# Designing a minibinder against a cotton Agenet domain protein

A binder at this site has to cover exposed hydrophobic side chains on a set of β-strands while also satisfying the charged and polar groups beside them and accommodating the neighbouring loops. The target was an Agenet domain-containing protein from Gossypium (cotton), possibly just one domain of it, and the starting binder was a helical protein of 74 residues.

Target sequence: MMESETDNAEASKAGTGNILEESDQKTKEKEEEFSEGAHVEVTNIDGDGSNPAWFAATIVKPVGNNRYLIRFETLRTEDDTGFLEKEMDSLHIRPPPPHIPVPHQFKMFDNVDALYKGGWWKGIITRVLPRGSRYKVHFDNNGKVMEFKHSDLRLHLDWIDRKWTKPSPGVHL

Starting binder: SLSPEERIIRLLADIILDAMDDGRPPPEVRGLTFREFVERALGRPLSSEELRRLAVEVAREVMRRLEERRRRRQ

Folding the sequences together gives this model.
Amino acid sequence: MMESETDNAEASKAGTGNILEESDQKTKEKEEEFSEGAHVEVTNIDGDGSNPAWFAATIVKPVGNNRYLIRFETLRTEDDTGFLEKEMDSLHIRPPPPHIPVPHQFKMFDNVDALYKGGWWKGIITRVLPRGSRYKVHFDNNGKVMEFKHSDLRLHLDWIDRKWTKPSPGVHL
Amino acid sequence: SLSPEERIIRLLADIILDAMDDGRPPPEVRGLTFREFVERALGRPLSSEELRRLAVEVAREVMRRLEERRRRRQ
């Protein structure tokens, strides 16, 4: 049986350069961008902020005008009774990154996200420690270097124009 | 605010100082030339002039930090 699609002029968006997934072509324009219960990532900084960290969250519900009530998966309320909820504009919300294979070992100058204080922070591998189980990561926006275990790192992907893009070679600060 | 190049110079200096603090040879002795080290960080080839200029800037930054450490020890 042929799949039925509505006639949608955006069908030819596939094939852009380093896009690892074509999730944008699958978005239904008629409905809310994110469904209740969807796993997402959120940031506190306007779009192209100088210090973007992304936090895992769940969509609680749409609240109209491209805004959503979200619940953080890692940040708790001050009284520790539950997870923090916040109303956010869709510009501060993105789908989770596509899965890409995690290398057996990261290399010096790999662009990574490091899990720190409940969020993913972009950094650069500067040292592979013996046995490749721990790494020193440099964070551009504060100049700090910190150690992370392999399981707290992932390869970084850029979220640009609502698409996932593989970074070009070299360090991206 | 720092330029992208200035930020990379500081990153490379950090890596060199980290190696020195551990008593390890500089990164270029670990099977990489300094050109290879810098070109991997930048993700592009460099002219000899660019490489020489960057080598001077990185060395200057490393030496500045070493002198600062020496003064604080006294």

All structures and binding effects described here were predicted by a model, and none is an experimental result.

Initially, binder helix 1 laid Leu11 and Ile15 against the strands, with Arg7, Asp18 and Asp22 making salt bridges. Helix 2 met the target's Phe109 and Val171. Each variant was built on the best design so far, the incumbent, and compared with it. All mutations are in the binder, and residues numbered above 100 belong to the target.

## 1. I15W/L42V

I15W/L42V was predicted to bind more weakly than the starting design. Ile15 had packed against the target's Met108, Phe109 and Thr126. Trp15 kept only the Met108 packing and added a hydrogen bond to the Thr126 backbone, while Val42, like Leu42, merely grazed Pro169 and Gly170. The flat indole may have fitted less well than a branched side chain, although neither mutation was tested alone.

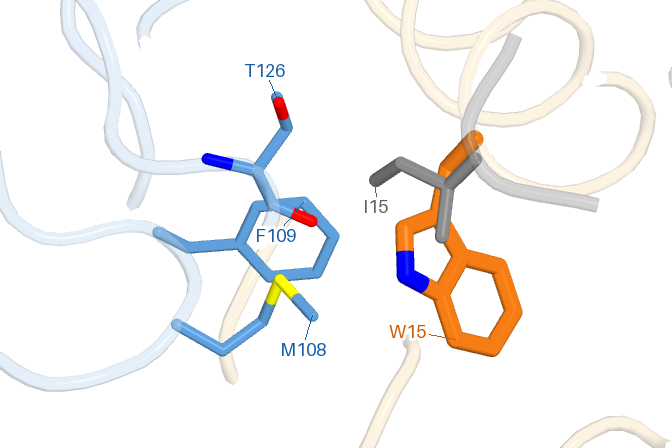
I15W beside target Met108, Phe109 and Thr126, with the old side chain gray, the new one orange and target residues blue. Only one of the repeated predictions is pictured each time, with dashes for its possible hydrogen bonds; the text goes by what most predictions agree on, which may be fewer bonds.

## 2. D14G/I15L

D14G/I15L was expected to hurt binding. Leu15 retained only Thr126 among isoleucine's partners, and Gly14 made just glancing contacts. The pose shifted, bringing binder Arg7 near the like-charged target Lys122 and costing Ala41 its backbone hydrogen bond to Val171. Glycine's tendency to loosen helices and leucine's different branching could both have contributed.

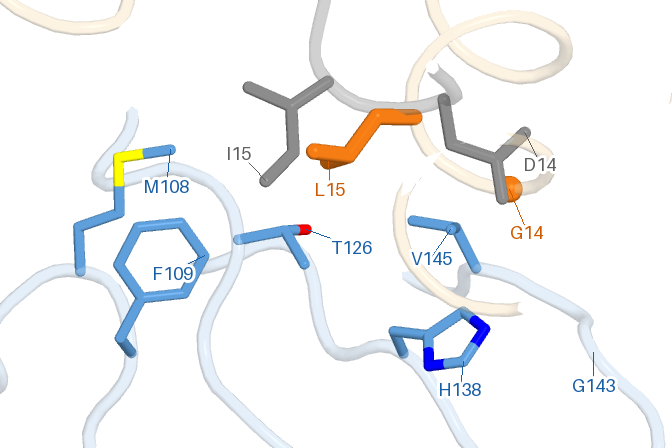
I15L and D14G with target Met108, Phe109, Thr126, His138, Gly143 and Val145.

## 3. R7I/A41W

R7I/A41W was far inferior by the score. The model could not place this binder reliably, so its contacts are unknown. Isoleucine could not reproduce Arg7's salt bridge to target Asp140. Tryptophan also added considerable bulk where Ala41 had sat close enough to touch Phe109 and form a backbone hydrogen bond with Val171, making crowding a plausible cause.

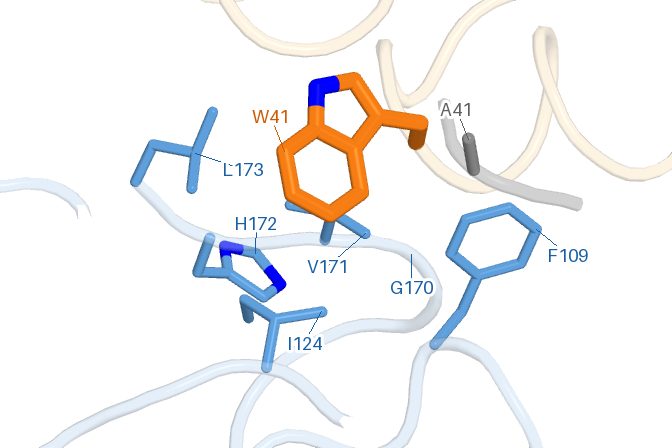
A41W laid onto the earlier design's pose, near target Phe109, Ile124 and Gly170 through Leu173.

## 4. L11F/L12F

With L11F/L12F, the binder was predicted to bind much more weakly. Again, no trustworthy pose emerged. Leu11 had rested on the target's His138 and Val171, whereas Leu12 had no consistent target contact. An aromatic ring might have overfilled the interface at 11, disturbed the binder's own packing at 12, or both.

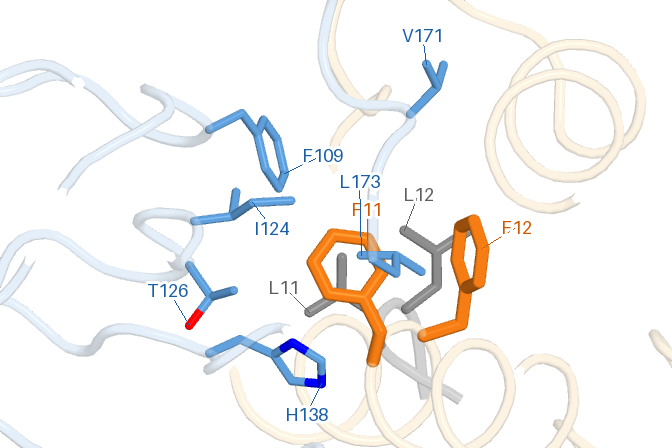
L11F and L12F with target Phe109, Ile124, Thr126, His138, Val171 and Leu173.

## 5. L42A

L42A was predicted to bind more tightly and became the incumbent. Leu42 had only brushed the target's Pro169 and Gly170, but Ala42 packed against Leu173 and formed a backbone-to-backbone hydrogen bond with His172. Binder Pro4, Arg7 and Leu11 also gained packing against Leu173, Val171 and Phe109, respectively. Trimming the side chain probably let this target loop settle closer to the binder.

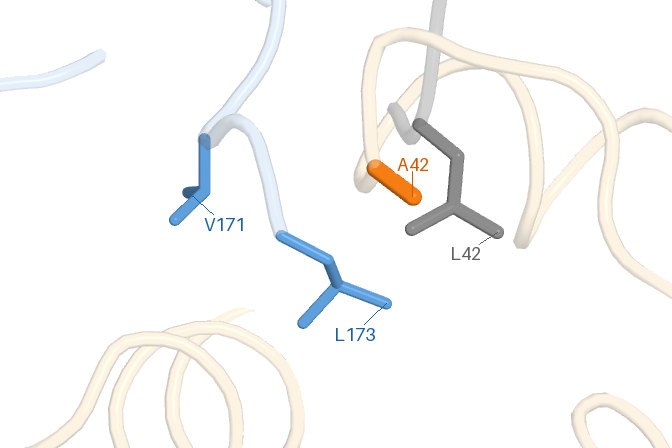
L42A beside target Val171 and Leu173.

## 6. R10H/A42S

R10H/A42S proved inferior to the incumbent by the score. Ser42 lost both the His172 hydrogen bond and the Leu173 packing, while His10 was as peripheral as Arg10 had been. Binder Pro26, Glu28 and Val29 also came away from target Met108. Serine may have been a poorer partner for Leu173, but its effect cannot be separated from that of R10H.

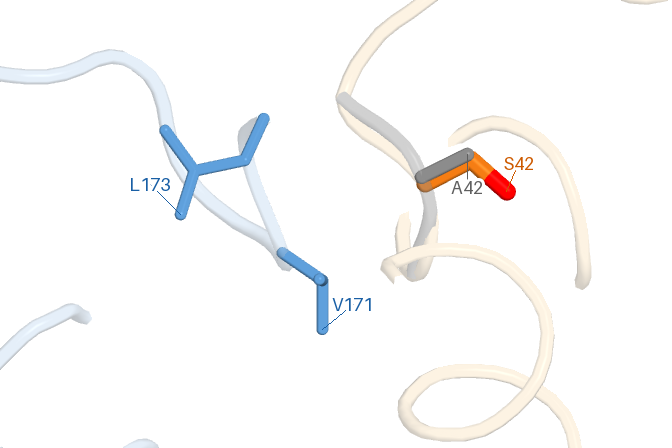
A42S near target Val171 and Leu173.

## 7. L54N

L54N was expected to hurt binding severely. Leu54, in helix 3, had scarcely reached target Leu173, so the loss of that contact explains little. However, binder Ala42 also lost His172 and Leu173. A polar residue with low helix propensity may have disrupted the internal packing that held helix 2 in place.

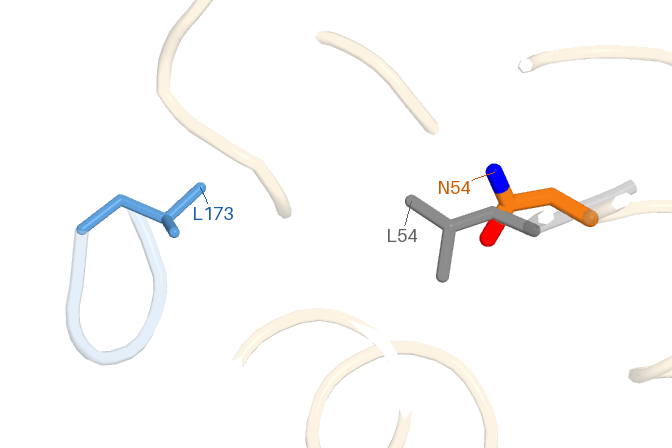
L54N with target Leu173.

## 8. F37Y

The single mutation F37Y was predicted to weaken binding. Tyr37 kept phenylalanine's packing against target Phe109 and added Met108, but binder Glu28 lost Met108 and Ala42 lost its hydrogen bond to His172. The hydroxyl found no hydrogen-bonding partner on the target, so it may have been costly to accommodate in this hydrophobic patch.

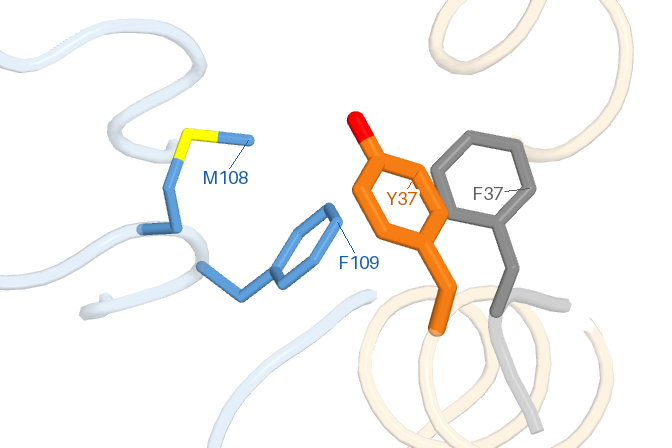
F37Y beside target Met108 and Phe109.

## 9. L11E/A42Q

By the score, L11E/A42Q fell far below the incumbent. Leu11 had been nestled among the target's Phe109, Ile124, Thr126 and His138. The binder now adopted a different pose, in which neither Glu11 nor Gln42 held a lasting contact. Burying a carboxylate in leucine's place would probably be expensive, though the loss of Ala42's loop contacts may also have mattered.

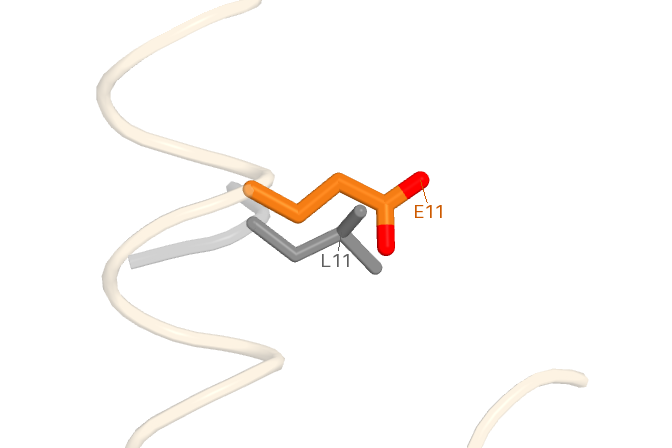
L11E with the old binder laid onto the new pose and no target residue close enough to draw.

## 10. E28M/A41D

E28M/A41D was predicted to bind more weakly. Met28 gave up Glu28's packing against target Met108 and Val128, despite being more hydrophobic. Asp41 lost the Phe109 packing and the backbone hydrogen bond to Val171. Helix 2 made new contacts elsewhere, but binder Pro4, Arg7 and Ile8 lost packing against the Val171–Leu173 segment. A charge at 41 likely suited those nonpolar surroundings poorly.

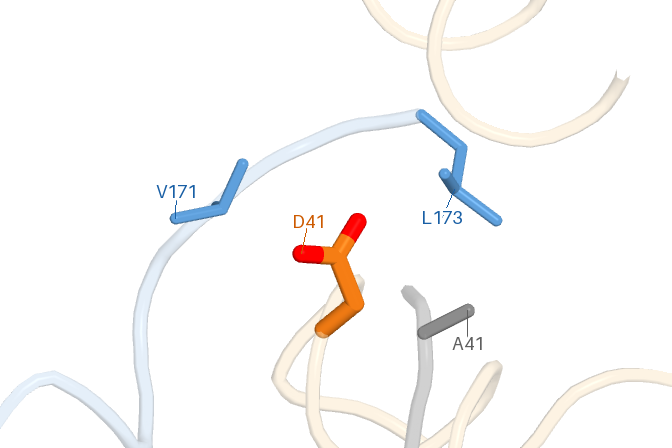
A41D near target Val171 and Leu173, with the old binder laid onto the new pose.

## 11. R7N/I8L

R7N/I8L was predicted to bind much more tightly and took over as the incumbent, retaining L42A. Arg7's salt bridge to target Asp140 gave way to hydrogen bonds from Asn7 to both His138 and Asp140. Leu8 packed against Val171 and Leu173 as isoleucine had, and binder Val29 gained Phe109. A short amide may have fitted these polar groups better than a long, flexible arginine, but leucine's shape and higher helix propensity could share the credit.

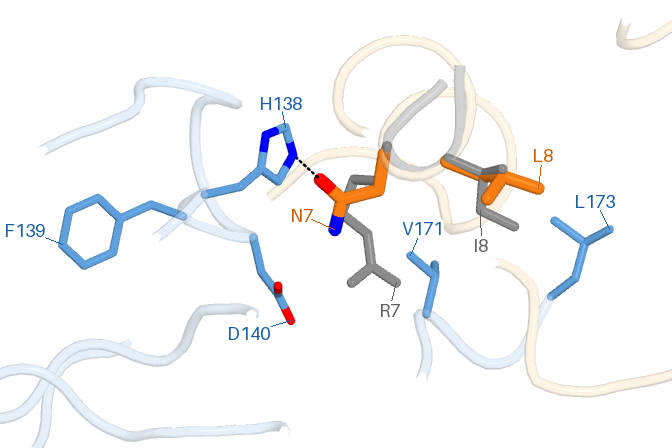
R7N and I8L with target His138, Phe139, Asp140, Val171 and Leu173.

## 12. R10S/D14H

R10S/D14H was expected to help, and both mutations were carried forward. Arg10 had been hydrogen-bonded to the backbone of target Asn142, and Asp14 to His138. Ser10 now took over His138, while His14 hydrogen-bonded to Thr126 and packed against both Thr126 and Val145. Binder Leu11 gained a backbone hydrogen bond to His138 but lost Thr126, and Phe37 lost Phe109. The pair seemingly divided the work well, with the imidazole supplying both polarity and a packing surface.

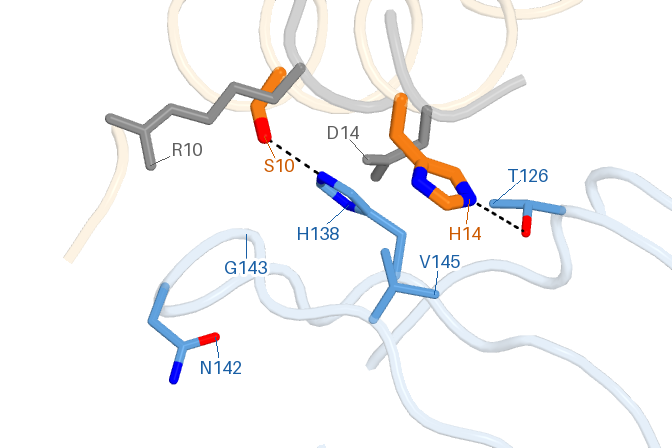
D14H and R10S with target Thr126, His138, Asn142, Gly143 and Val145.

## 13. R44N

R44N left predicted binding essentially unchanged and was not kept. In a binder loop, Arg44 had packed against target Leu173, whereas Asn44 hydrogen-bonded to its backbone. Ala42 also lost its Leu173 packing, so the gain and losses may have cancelled.

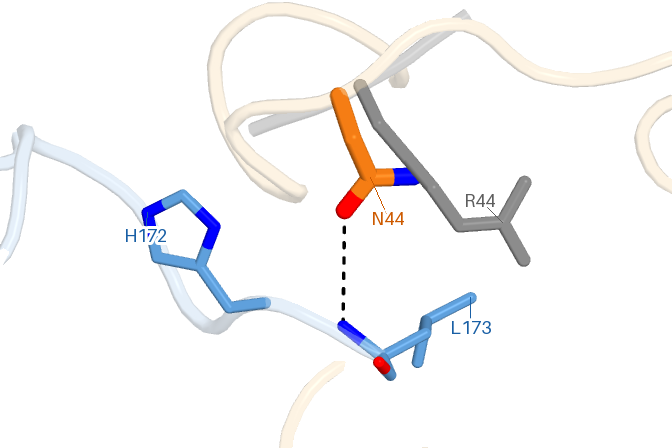
R44N beside target His172 and Leu173.

## 14. A42T

A42T was level with the incumbent by the score, so alanine stayed. Thr42 kept the packing against target Leu173, perhaps through its methyl group, but lacked the backbone hydrogen bond to His172. That bond was therefore apparently dispensable in this design.

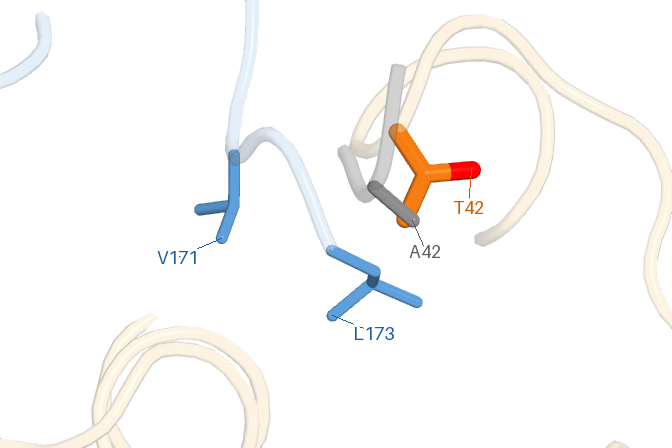
A42T with target Val171 and Leu173.

## 15. H14E/D22E

H14E/D22E was expected neither to help nor to hurt appreciably, and the incumbent stood. Glu14 lost target Thr126 but packed against His138 and Val145. Glu22 still leaned on Arg127 while moving its salt bridge from that residue to Lys136. The two neighbouring basic residues seemed to offer an acid alternative partners.

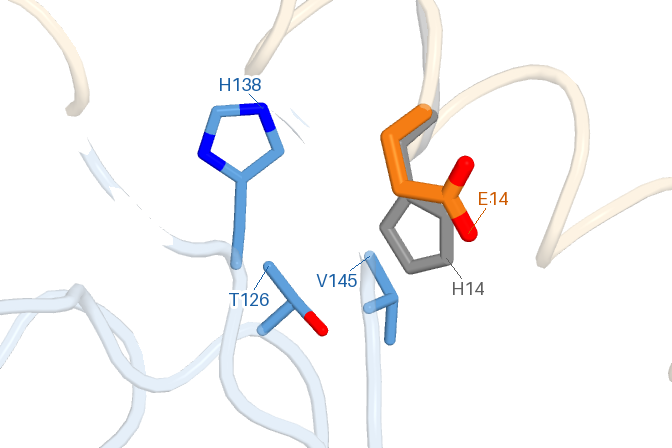
H14E near target Thr126, His138 and Val145.

## 16. A41Y

A41Y was predicted to bind far more weakly. Tyr41 reached the target's Ile124 and His172 but gave up alanine's Phe109 packing and backbone hydrogen bond to Val171. Binder Asn7 lost its Asp140 hydrogen bond, and both Asn7 and Leu8 lost Val171. The ring probably forced the loop out of position, consistent with the earlier variants that enlarged residue 41.

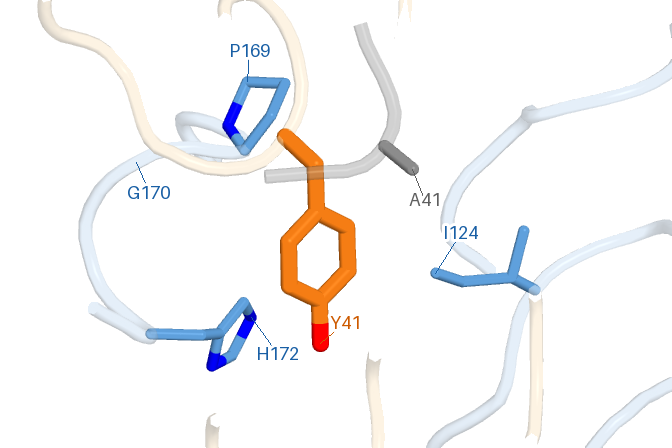
A41Y with target Ile124, Pro169, Gly170 and His172, the old binder laid onto the new pose.

## The final design and what the target wants

Variant 12 was the best overall, carrying R7N/I8L/R10S/D14H/L42A. It was predicted to bind much more tightly than the starting design, with a confidently modelled interface.

Final binder: SLSPEENLISLLAHIILDAMDDGRPPPEVRGLTFREFVERAAGRPLSSEELRRLAVEVAREVMRRLEERRRRRQ

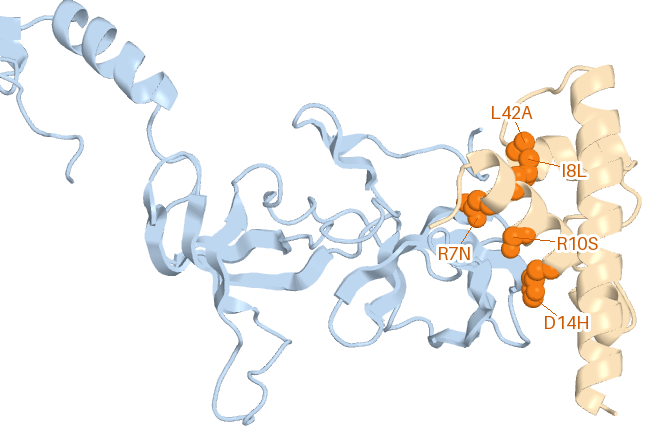
The final complex, with the target pale blue, the binder pale orange and side chains that differ from the start as orange spheres.

The predictions favored a hydrophobic centre of modestly sized side chains. Binder Leu11 covered target Ile124 and His138, Ile15 covered Met108, Phe109 and Thr126, and Leu8 met Val171 and Leu173. Variants with aromatics at 11 or 15, Leu at 15 or a charge at 11 fared worse, though always alongside a second mutation.

Beside that centre, the model preferred compact hydrogen-bonding residues: Asn7, Ser10 and His14, facing target Asp140, His138 and Thr126. Glu at 14 was tolerated together with Glu at 22. Acids at binder positions 18 and 22 complemented target Arg127 and Lys136 in the final design.

Against the target's Val171–Leu173 loop, the predictions favored small residues, with Ala at binder position 41 and Ala or Thr at 42, while 44 accepted Arg or Asn. They argued against bulk or charge at 41, an added hydroxyl on Phe37, and a polar replacement for Leu54, which mattered despite hardly contacting the target.